# A nanobody against a Microbacteriaceae nucleotidyltransferase

A tryptophan stands out on the strands of this nucleotidyltransferase, with small hydrophobic residues and a group of arginines nearby. This mix of greasy and charged surface faces our binder, a nanobody.

Target sequence: MTTLIEPDIVALWLVDEVPVRLVWRGERWRASDVPTRIGSRPEDLWHPALTHPVEPWTGWRLQATSARGETLMFEVRQAGDGAWHLLRAFD

Starting nanobody: EVQLLESGGGLVQPGGSLRLSCAASGRLSDFFAVAWFRQAPGKERELVSEIILGIIINYADSVKGRFTISRDNSKNTLYLQMNSLKPEDTAVYYCNADPGPYPSADDYWGQGTLVTVSS

This is the structural model for those sequences.
Amino acid sequence: MTTLIEPDIVALWLVDEVPVRLVWRGERWRASDVPTRIGSRPEDLWHPALTHPVEPWTGWRLQATSARGETLMFEVRQAGDGAWHLLRAFD
Amino acid sequence: EVQLLESGGGLVQPGGSLRLSCAASGRLSDFFAVAWFRQAPGKERELVSEIILGIIINYADSVKGRFTISRDNSKNTLYLQMNSLKPEDTAVYYCNADPGPYPSADDYWGQGTLVTVSS
């Protein structure tokens, strides 16, 4: 079996556009703090003086706790196809 | 509101087996996750096993190979088959259901069923 290093896929559920749940590595995680947006800001995407388009991206930083009781910080980014990818997970 | 009722607990000798059942008033297939937790005297409640999204099954390391979670959607019942029971498995066992993020709601819990493993 040959394994390539791939970005981890995260299934993310949002309520009112804020993440509240995720499934990652076969475990369910609940947001346990207030998530923070990361990625392109609206003022960075458009400005009359821009000479090059800025590629938009949307992401989140959140603390989440698993059903086993483990708590991690997650940084996730939405890909062009709408899927969520893990940028990093750390304690 | 969903009600969960556990049954099947009792006194059993080490090495014995028990099967726990959890009858649900709501459809188990509609939940984000269904699970068994347990709480031994003086300890915090811990996850024993779970089914997430109907397809992902997890077990606590201490019960792997001895316990099997399953559900019967036609009977709306969650099961825990417990084999090769040990004294450290003595606990109140709770049925748990996670309704998911819509709305942001607490899990449902049963009243628990006591399992005692003792000679």

All structures and binding effects here are computed predictions, not measurements. Numbering runs sequentially along each chain, without an antibody scheme.

The tryptophan is the target's Trp13, and the arginines are its Arg21, Arg28 and Arg30. Each step mutates the running best, initially the starting nanobody. Mutated residues always belong to the binder, and their contact partners to the target.

## The arginines and the surface around Trp13

Step 1 is A35G+D98N. Ala35 grazes the target's Arg28, while Asp98 in CDR3 forms salt bridges with Arg21, Arg28 and Arg30. The variant is predicted to be a far weaker hit than the running best. No reliable pose emerges. Asparagine keeps aspartate's shape without its charge, a plausible cause, though glycine could also loosen the fold.

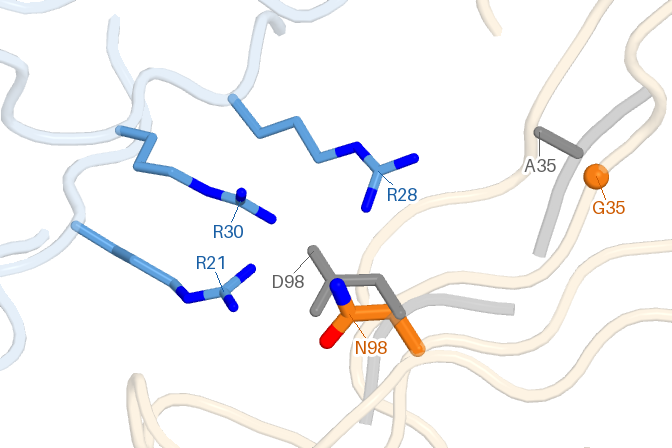
A35G+D98N beside the target's Arg21, Arg28 and Arg30, with old side chains gray, new ones orange and target residues blue. Only one of the repeated predictions is pictured each time, with dashes for its possible hydrogen bonds; the description keeps to bonds found in a majority of the models.

Step 2 is I56F+A105G. Ile56 in CDR2 rests against the target's Gly26, and Ala105 in CDR3 brushes Arg21. Predicted binding is tighter, and both mutations carry forward. Phe56 keeps Gly26 and also reaches Val23, while Gly105 has no lasting contact. The larger ring probably covers more hydrophobic surface, but the mutations are not tested separately.

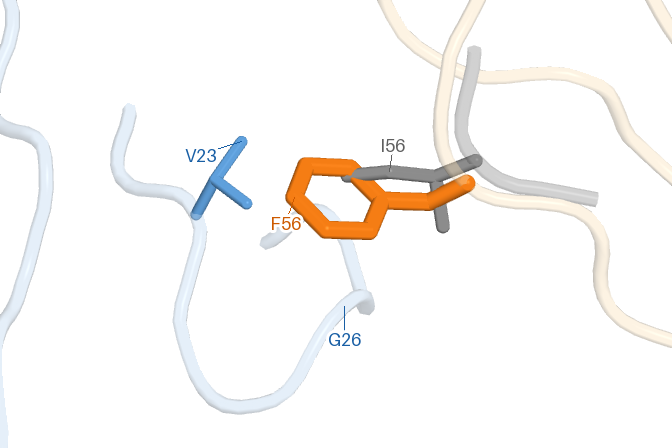
I56F with the target's Val23 and Gly26.

Step 3 is F32M+D98T. Phe32 in CDR1 lies against the target's Trp13, Val23 and Arg28, and Asp98 pairs with the arginines. Computed affinity drops sharply. The complex cannot be placed with confidence. Losing either the flat ring or the negative charge could be responsible.

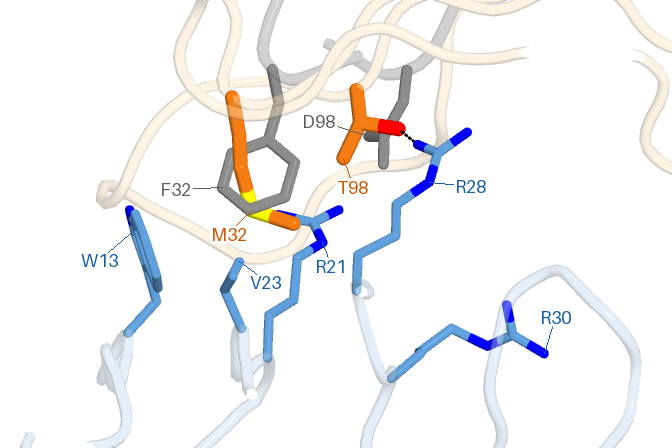
F32M+D98T with the target's Trp13, Arg21, Val23, Arg28 and Arg30.

Step 4, F32D+P101F, changes the same phenylalanine along with Pro101, which leans on the target's Trp13 and Arg21. The prediction is a large loss in affinity. There is no dependable pose to inspect, but aspartate would be costly to bury against Trp13 and Val23, even with arginines close by.

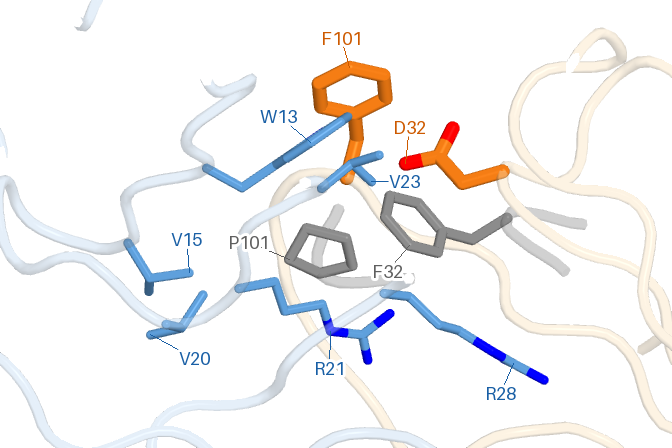
F32D+P101F with the target's Trp13, Val15, Arg21, Val23 and Arg28.

Step 5 is L53M+P101R. Leu53 in CDR2 touches the target's Trp13, as does Pro101. Modelled binding improves, making this the running best. Met53 spans Ala11, Trp13 and Val23, whereas Arg101 only skims Val15. Methionine's flexible reach may suit this hydrophobic patch, and removing proline may free CDR3.

The pose also shifts. The binder's Phe32 gains Arg21, Phe56 trades Gly26 for Ala11, and the Gly100 backbone hydrogen-bonds to Trp13. Its Leu47 leaves Ala67, and Ile52 leaves Glu27.

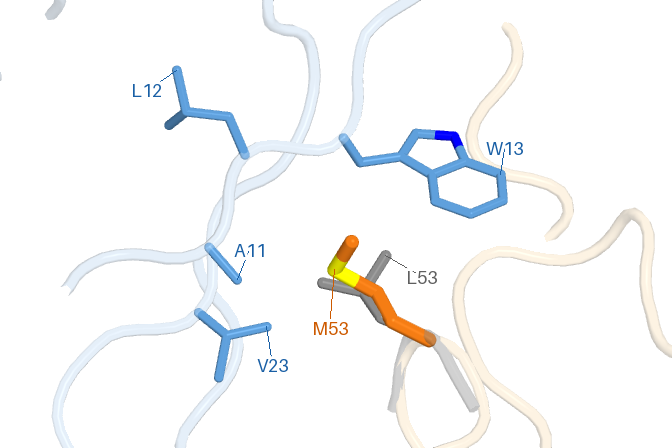
L53M with the target's Ala11, Leu12, Trp13 and Val23, the old binder laid onto the new pose.

Step 6 is A33D+D98L. Ala33 in CDR1 sits against the target's Arg28, and Asp98 now bridges Arg21 and Arg30. The pair is predicted to disfavor binding strongly. No convincing pose remains. Leucine cannot pair with arginine, and a new acid at position 33 apparently does not compensate.

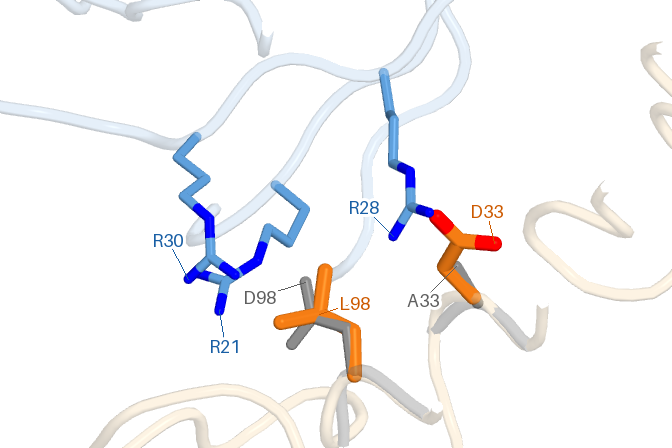
A33D+D98L laid onto the earlier design's pose, near the target's Arg21, Arg28 and Arg30.

Step 7 is F31M+F32W+F56N+D107R. Phe31 grazes the target's Trp13, and Phe32 sits among Trp13, Arg21, Val23 and Arg28. Phe56 covers Ala11 and Val23, and Asp107 pairs with Arg30. This is a much weaker predicted hit. Met31 still grazes Trp13, but Trp32 loses Val23 and Asn56 hardly reaches it. Arg30 loses its salt bridges to both position 107 and Asp98. Thinner packing and a positive charge near Arg30 probably both hurt.

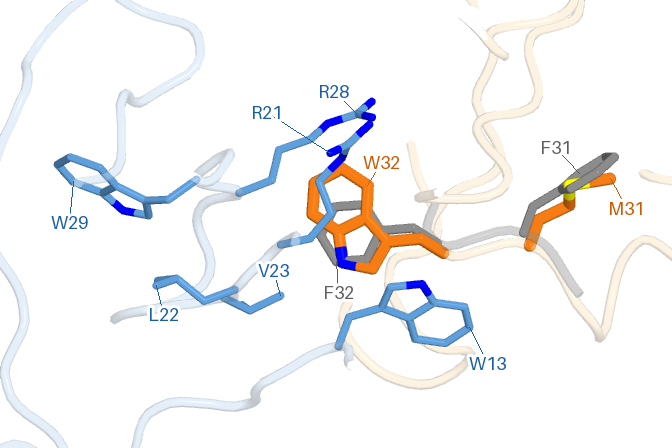
F31M+F32W with the target's Trp13, Arg21, Val23 and Arg28.

Step 8 is D30I+E50V+D98N+R101H. Asp30 and Arg101 lightly touch the target's Trp13 and Val15, respectively. Glu50 in CDR2 pairs with Arg28, and Asp98 with Arg21 and Arg30. Binding is expected to be far looser. The pose is unresolved, plausibly because so much negative charge is removed opposite an arginine-rich surface.

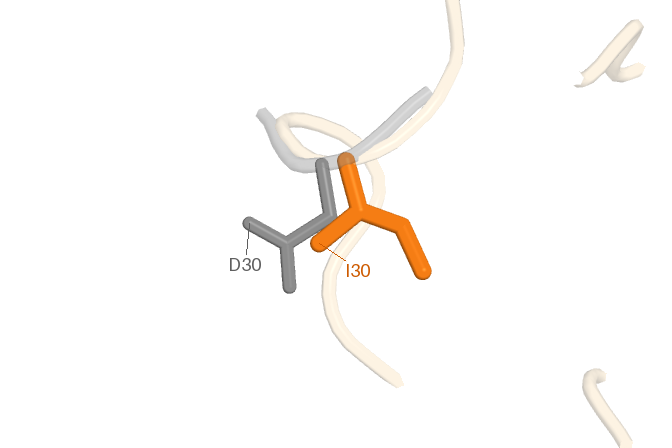
D30I laid onto the earlier design's pose, with no target residue close enough to draw.

## CDR3 and the region around Arg21 and Arg28

Step 9 is A33M+V34I+Y102S+P103L. Ala33 touches the target's Arg28, the binder's Val34 has no steady partner, and the backbones of Tyr102 and Pro103 hydrogen-bond to Arg21. Computed affinity rises, and all four mutations join the running best.

Ser102 and Leu103 keep the backbone bonds, and Leu103 adds packing against the target's Ala31, Asp33 and Val34. Met33 stays on Arg28, which the binder's Glu50 now also packs against, while Ile34 makes no regular contact. Leucine's extra buried surface is an appealing explanation, though it is not isolated.

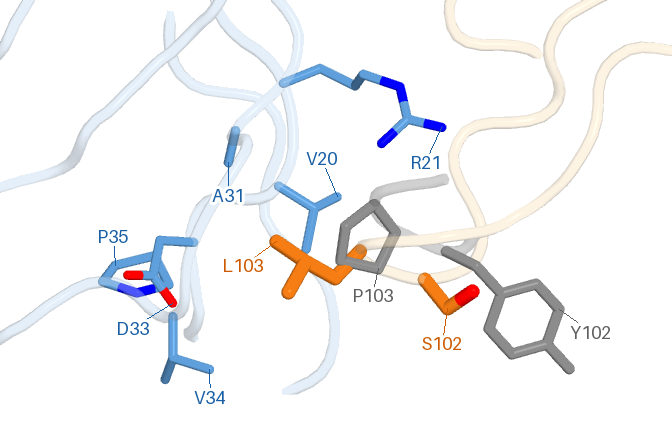
Y102S+P103L with the target's Arg21, Ala31, Asp33 and Val34.

Step 10 is M33D+E50D. Both old residues lie against the target's Arg28, with Glu50 forming a salt bridge despite the like charge of nearby Glu27. The variant shows a predicted loss in affinity. The binder's new Asp33 packs and pairs with Arg28, but Asp50 scarcely reaches it. The salt bridge has merely moved, and the shorter side chains probably cover the arginine less well.

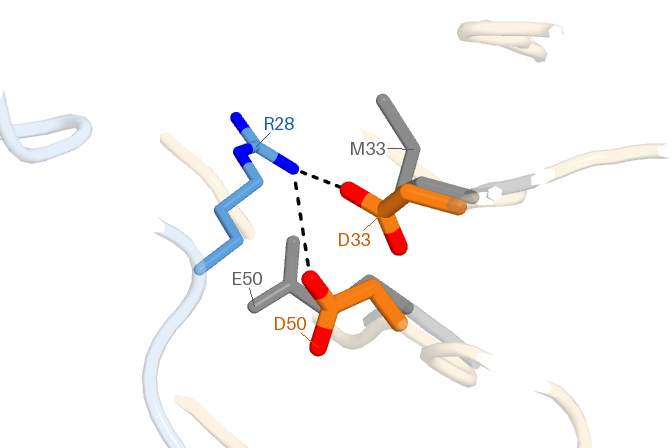
M33D+E50D with the target's Arg28.

Step 11 is D98S+G100N. Asp98 bridges the target's Arg21 and Arg30, and the Gly100 backbone bonds to Trp13. Modelled binding is greatly weakened. No trustworthy pose is found. Serine lacks the charge, and asparagine may not suit a loop conformation that glycine adopts easily.

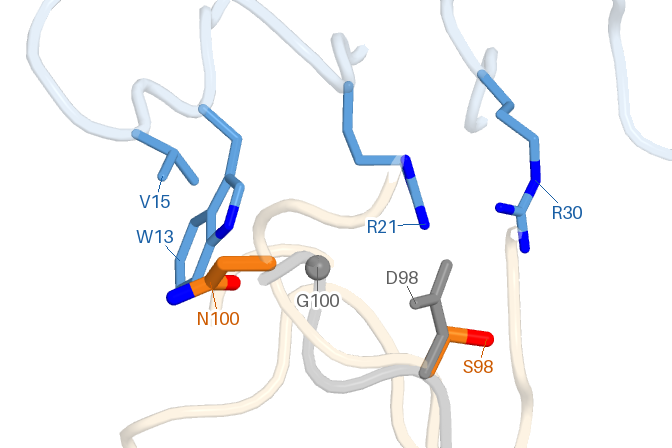
D98S+G100N laid onto the earlier design's pose, with the target's Trp13, Val15, Arg21 and Arg30.

Step 12 is D98E+G105N. Asp98 has the same partners, and the Gly105 backbone hydrogen-bonds to the target's Arg30. The predicted influence on binding is about neutral, and the running best stays. Glu98 packs and pairs with Arg21 but lets go of Arg30, as does Asp107, while Asn105 rests against Arg30. The backbone bond to Arg21 passes from Leu103 to Ser104, and Leu103 leaves the target's Asp33. Since every variant with a neutral residue at 98 loses its pose, charge seems to matter more here than exact length.

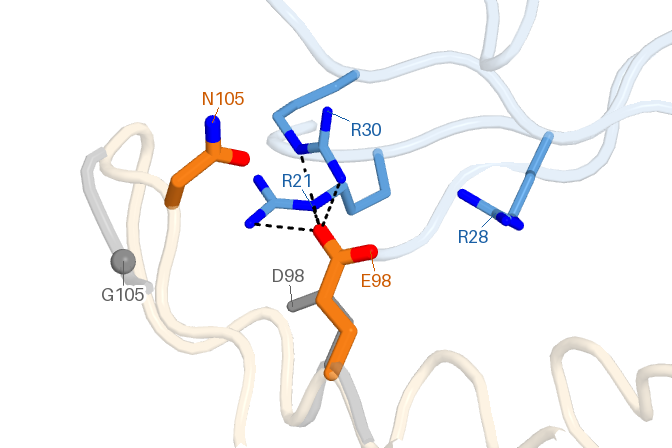
D98E+G105N with the target's Arg21, Arg28 and Arg30.

## CDR1, CDR2 and the strands they face

Step 13 is D30H+F32L+G100P+S102R. Asp30 skims the target's Trp13, and Phe32 nestles among Trp13, Arg21, Val23 and Arg28. The backbones of Gly100 and Ser102 bond to Trp13 and Arg21, respectively. The result is a far weaker predicted hit. With no credible pose, we can only suspect the lost ring, proline's rigidity or an added arginine near Arg21.

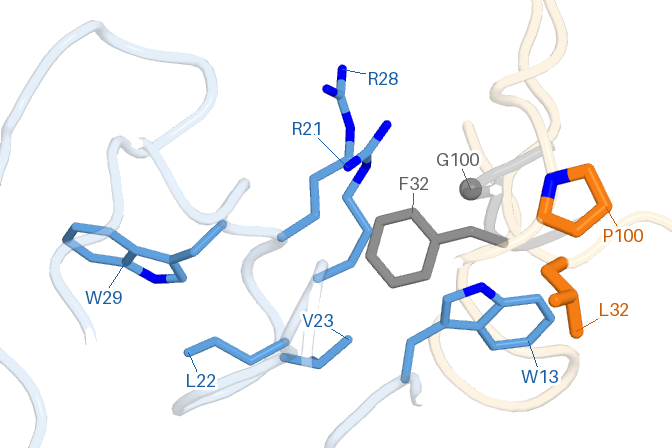
F32L+G100P laid onto the earlier design's pose, with the target's Trp13, Arg21, Val23 and Arg28.

Step 14 is F32M+M33E+S104Y+G105Y. Phe32 and Met33 share the target's Arg28, Ser104 brushes Arg30, and the Gly105 backbone bonds to Arg30. Predicted binding is much looser. The placement is too uncertain to read. Methionine again removes the ring at 32, and the tyrosines may crowd CDR3.

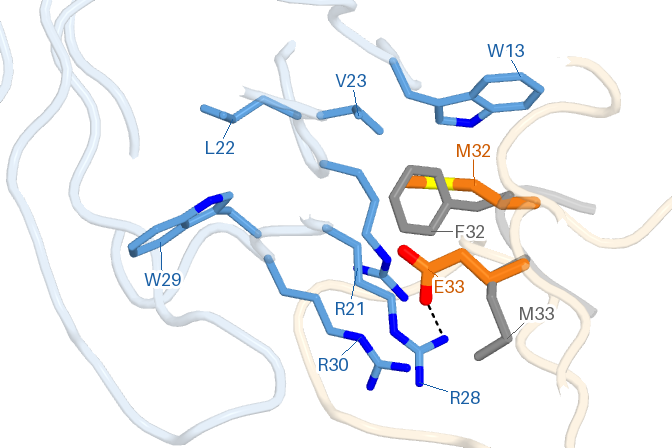
F32M+M33E with the target's Trp13, Arg21, Val23, Arg28 and Arg30.

Step 15 is F32E+E50Y, replacing the ring beside the target's Trp13 and the acid paired with Arg28. Computed affinity falls steeply. No settled pose appears. Although the binder still has an aromatic and an acid at these positions, each probably now faces the wrong surroundings.

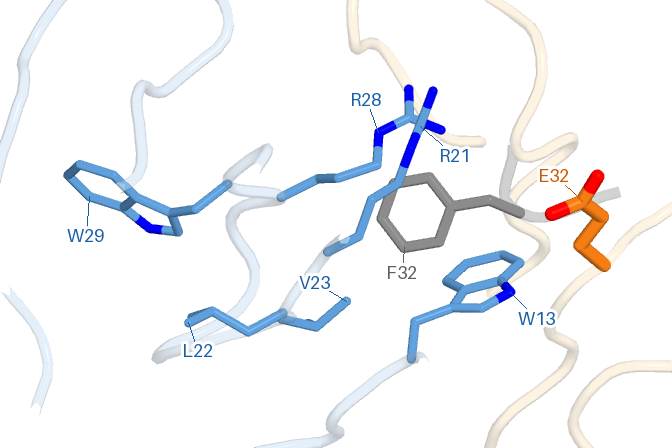
F32E with the target's Trp13, Arg21, Val23 and Arg28.

Step 16 is S29W+D30V+F32E+G100I. Ser29 and Asp30 graze the target's Trp13, Phe32 packs against it and its neighbors, and the Gly100 backbone bonds to it. A large loss in affinity is predicted.

Trp29 and Val30 find no steady partners, Glu32 retains only Trp13, and Ile100 trades the backbone bond for packing on Trp13 and Arg21. The binder's Met33 gains Arg21, Leu47 regains Ala67, and Phe56 returns from Ala11 to Gly26. Glu50 stops packing against Arg28, and Leu103 leaves the target's Asp33. These rearrangements apparently cannot replace what Phe32 supplies.

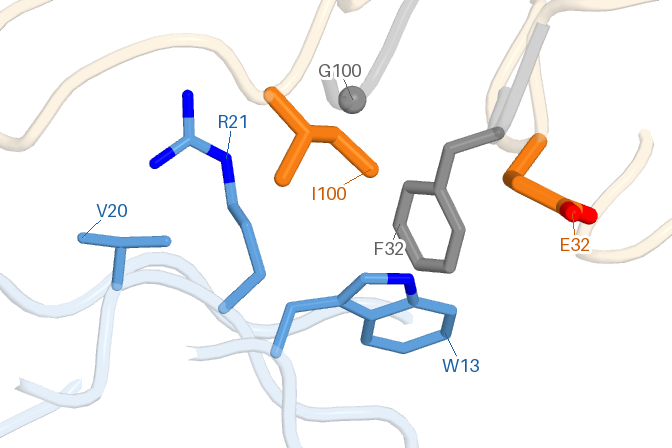
F32E+G100I with the target's Trp13, Val20 and Arg21, the old binder laid onto the new pose.

Step 17 is F32Y+F56I. Both phenylalanines touch the target's Val23, with Phe56 also covering Ala11. Modelled binding weakens relative to the running best. Tyr32 keeps Trp13, Arg21 and Arg28 and hydrogen-bonds to the backbones of Leu22 and Trp29, but loses Val23. Ile56 touches Val23 and Gly26 without Ala11, and Glu50 no longer packs against Arg28. The new hydrogen bonds seem not to repay the lost packing.

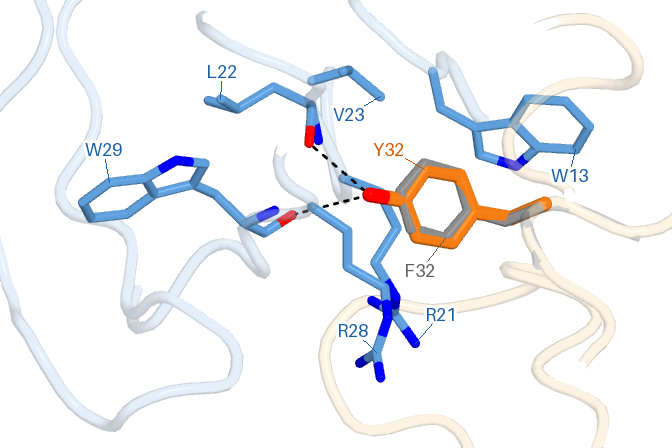
F32Y with the target's Trp13, Arg21, Leu22, Val23, Arg28 and Trp29.

Step 18 is D30R+N58Q. Asp30 just reaches the target's Trp13, and Asn58 in CDR2 hydrogen-bonds to the backbone of Gly26. Together they are predicted to disfavor binding heavily. No firm pose results. Glutamine may be too long for that bond, or the charge reversal may clash with this positive surface.

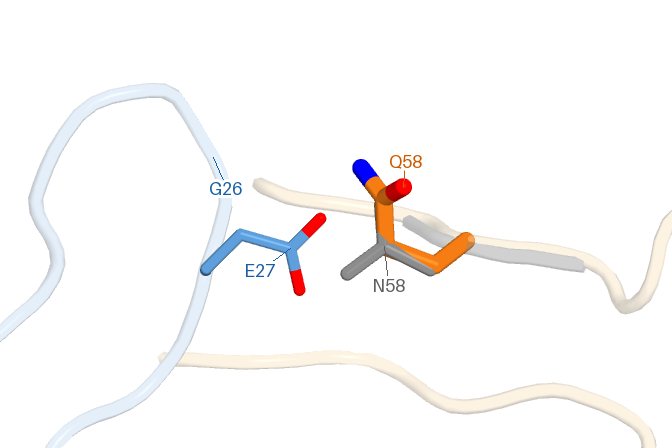
N58Q laid onto the earlier design's pose, beside the target's Gly26 and Glu27.

Step 19 is F32S+R101P. Phe32 contacts the target's Trp13, Arg21, Val23 and Arg28, while Arg101 only skims Val15. The variant is a much weaker predicted hit. It has no reliable pose. Serine would leave most of the ring's space empty, and restoring proline may constrain CDR3.

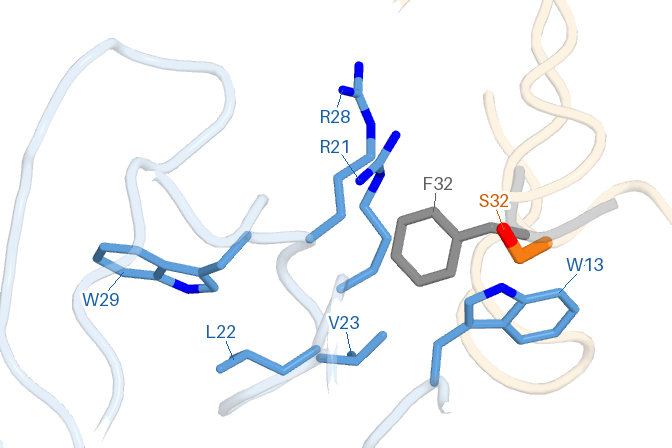
F32S laid onto the earlier design's pose, with the target's Trp13, Arg21, Val23 and Arg28.

## The whole interface

The overall best is the design from step 9, carrying A33M+V34I+L53M+I56F+P101R+Y102S+P103L+A105G. It is predicted to bind far better than the starting nanobody, with a confidently modelled interface.

Final nanobody: EVQLLESGGGLVQPGGSLRLSCAASGRLSDFFMIAWFRQAPGKERELVSEIIMGIFINYADSVKGRFTISRDNSKNTLYLQMNSLKPEDTAVYYCNADPGRSLSGDDYWGQGTLVTVSS

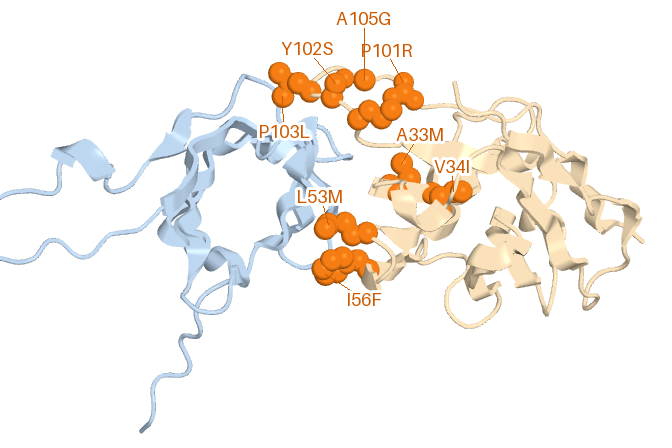
The final complex, with the target pale blue, the binder pale orange and side chains that differ from the start as orange spheres.

Because mutations always come in groups, preferences at single positions are inferences. The predictions favor phenylalanine at binder position 32, among the target's Trp13, Arg21, Val23 and Arg28. Every variant replacing it fares worse, even with another aromatic. They also favor sizable hydrophobic side chains nearby: Met53 and Phe56 over the target's Ala11 and Val23, Met33 on Arg28, and Leu103 against the target's Ala31, Asp33 and Val34.

For the target's arginines, the predictions favor acids: Asp98 facing Arg21 and Arg30, Glu50 reaching Arg28, and Asp107 paired with Arg30. Glutamate appears tolerable at 98. Hydrogen bonds from the CDR3 backbone at 100, 102, 103 and 105, and from Asn58 to the target's Gly26, complete the interface.

The predictions argue against neutralizing position 98, losing the ring at 32, replacing Gly100, adding positive charge opposite Arg30, or trading hydrophobic coverage for polar contacts.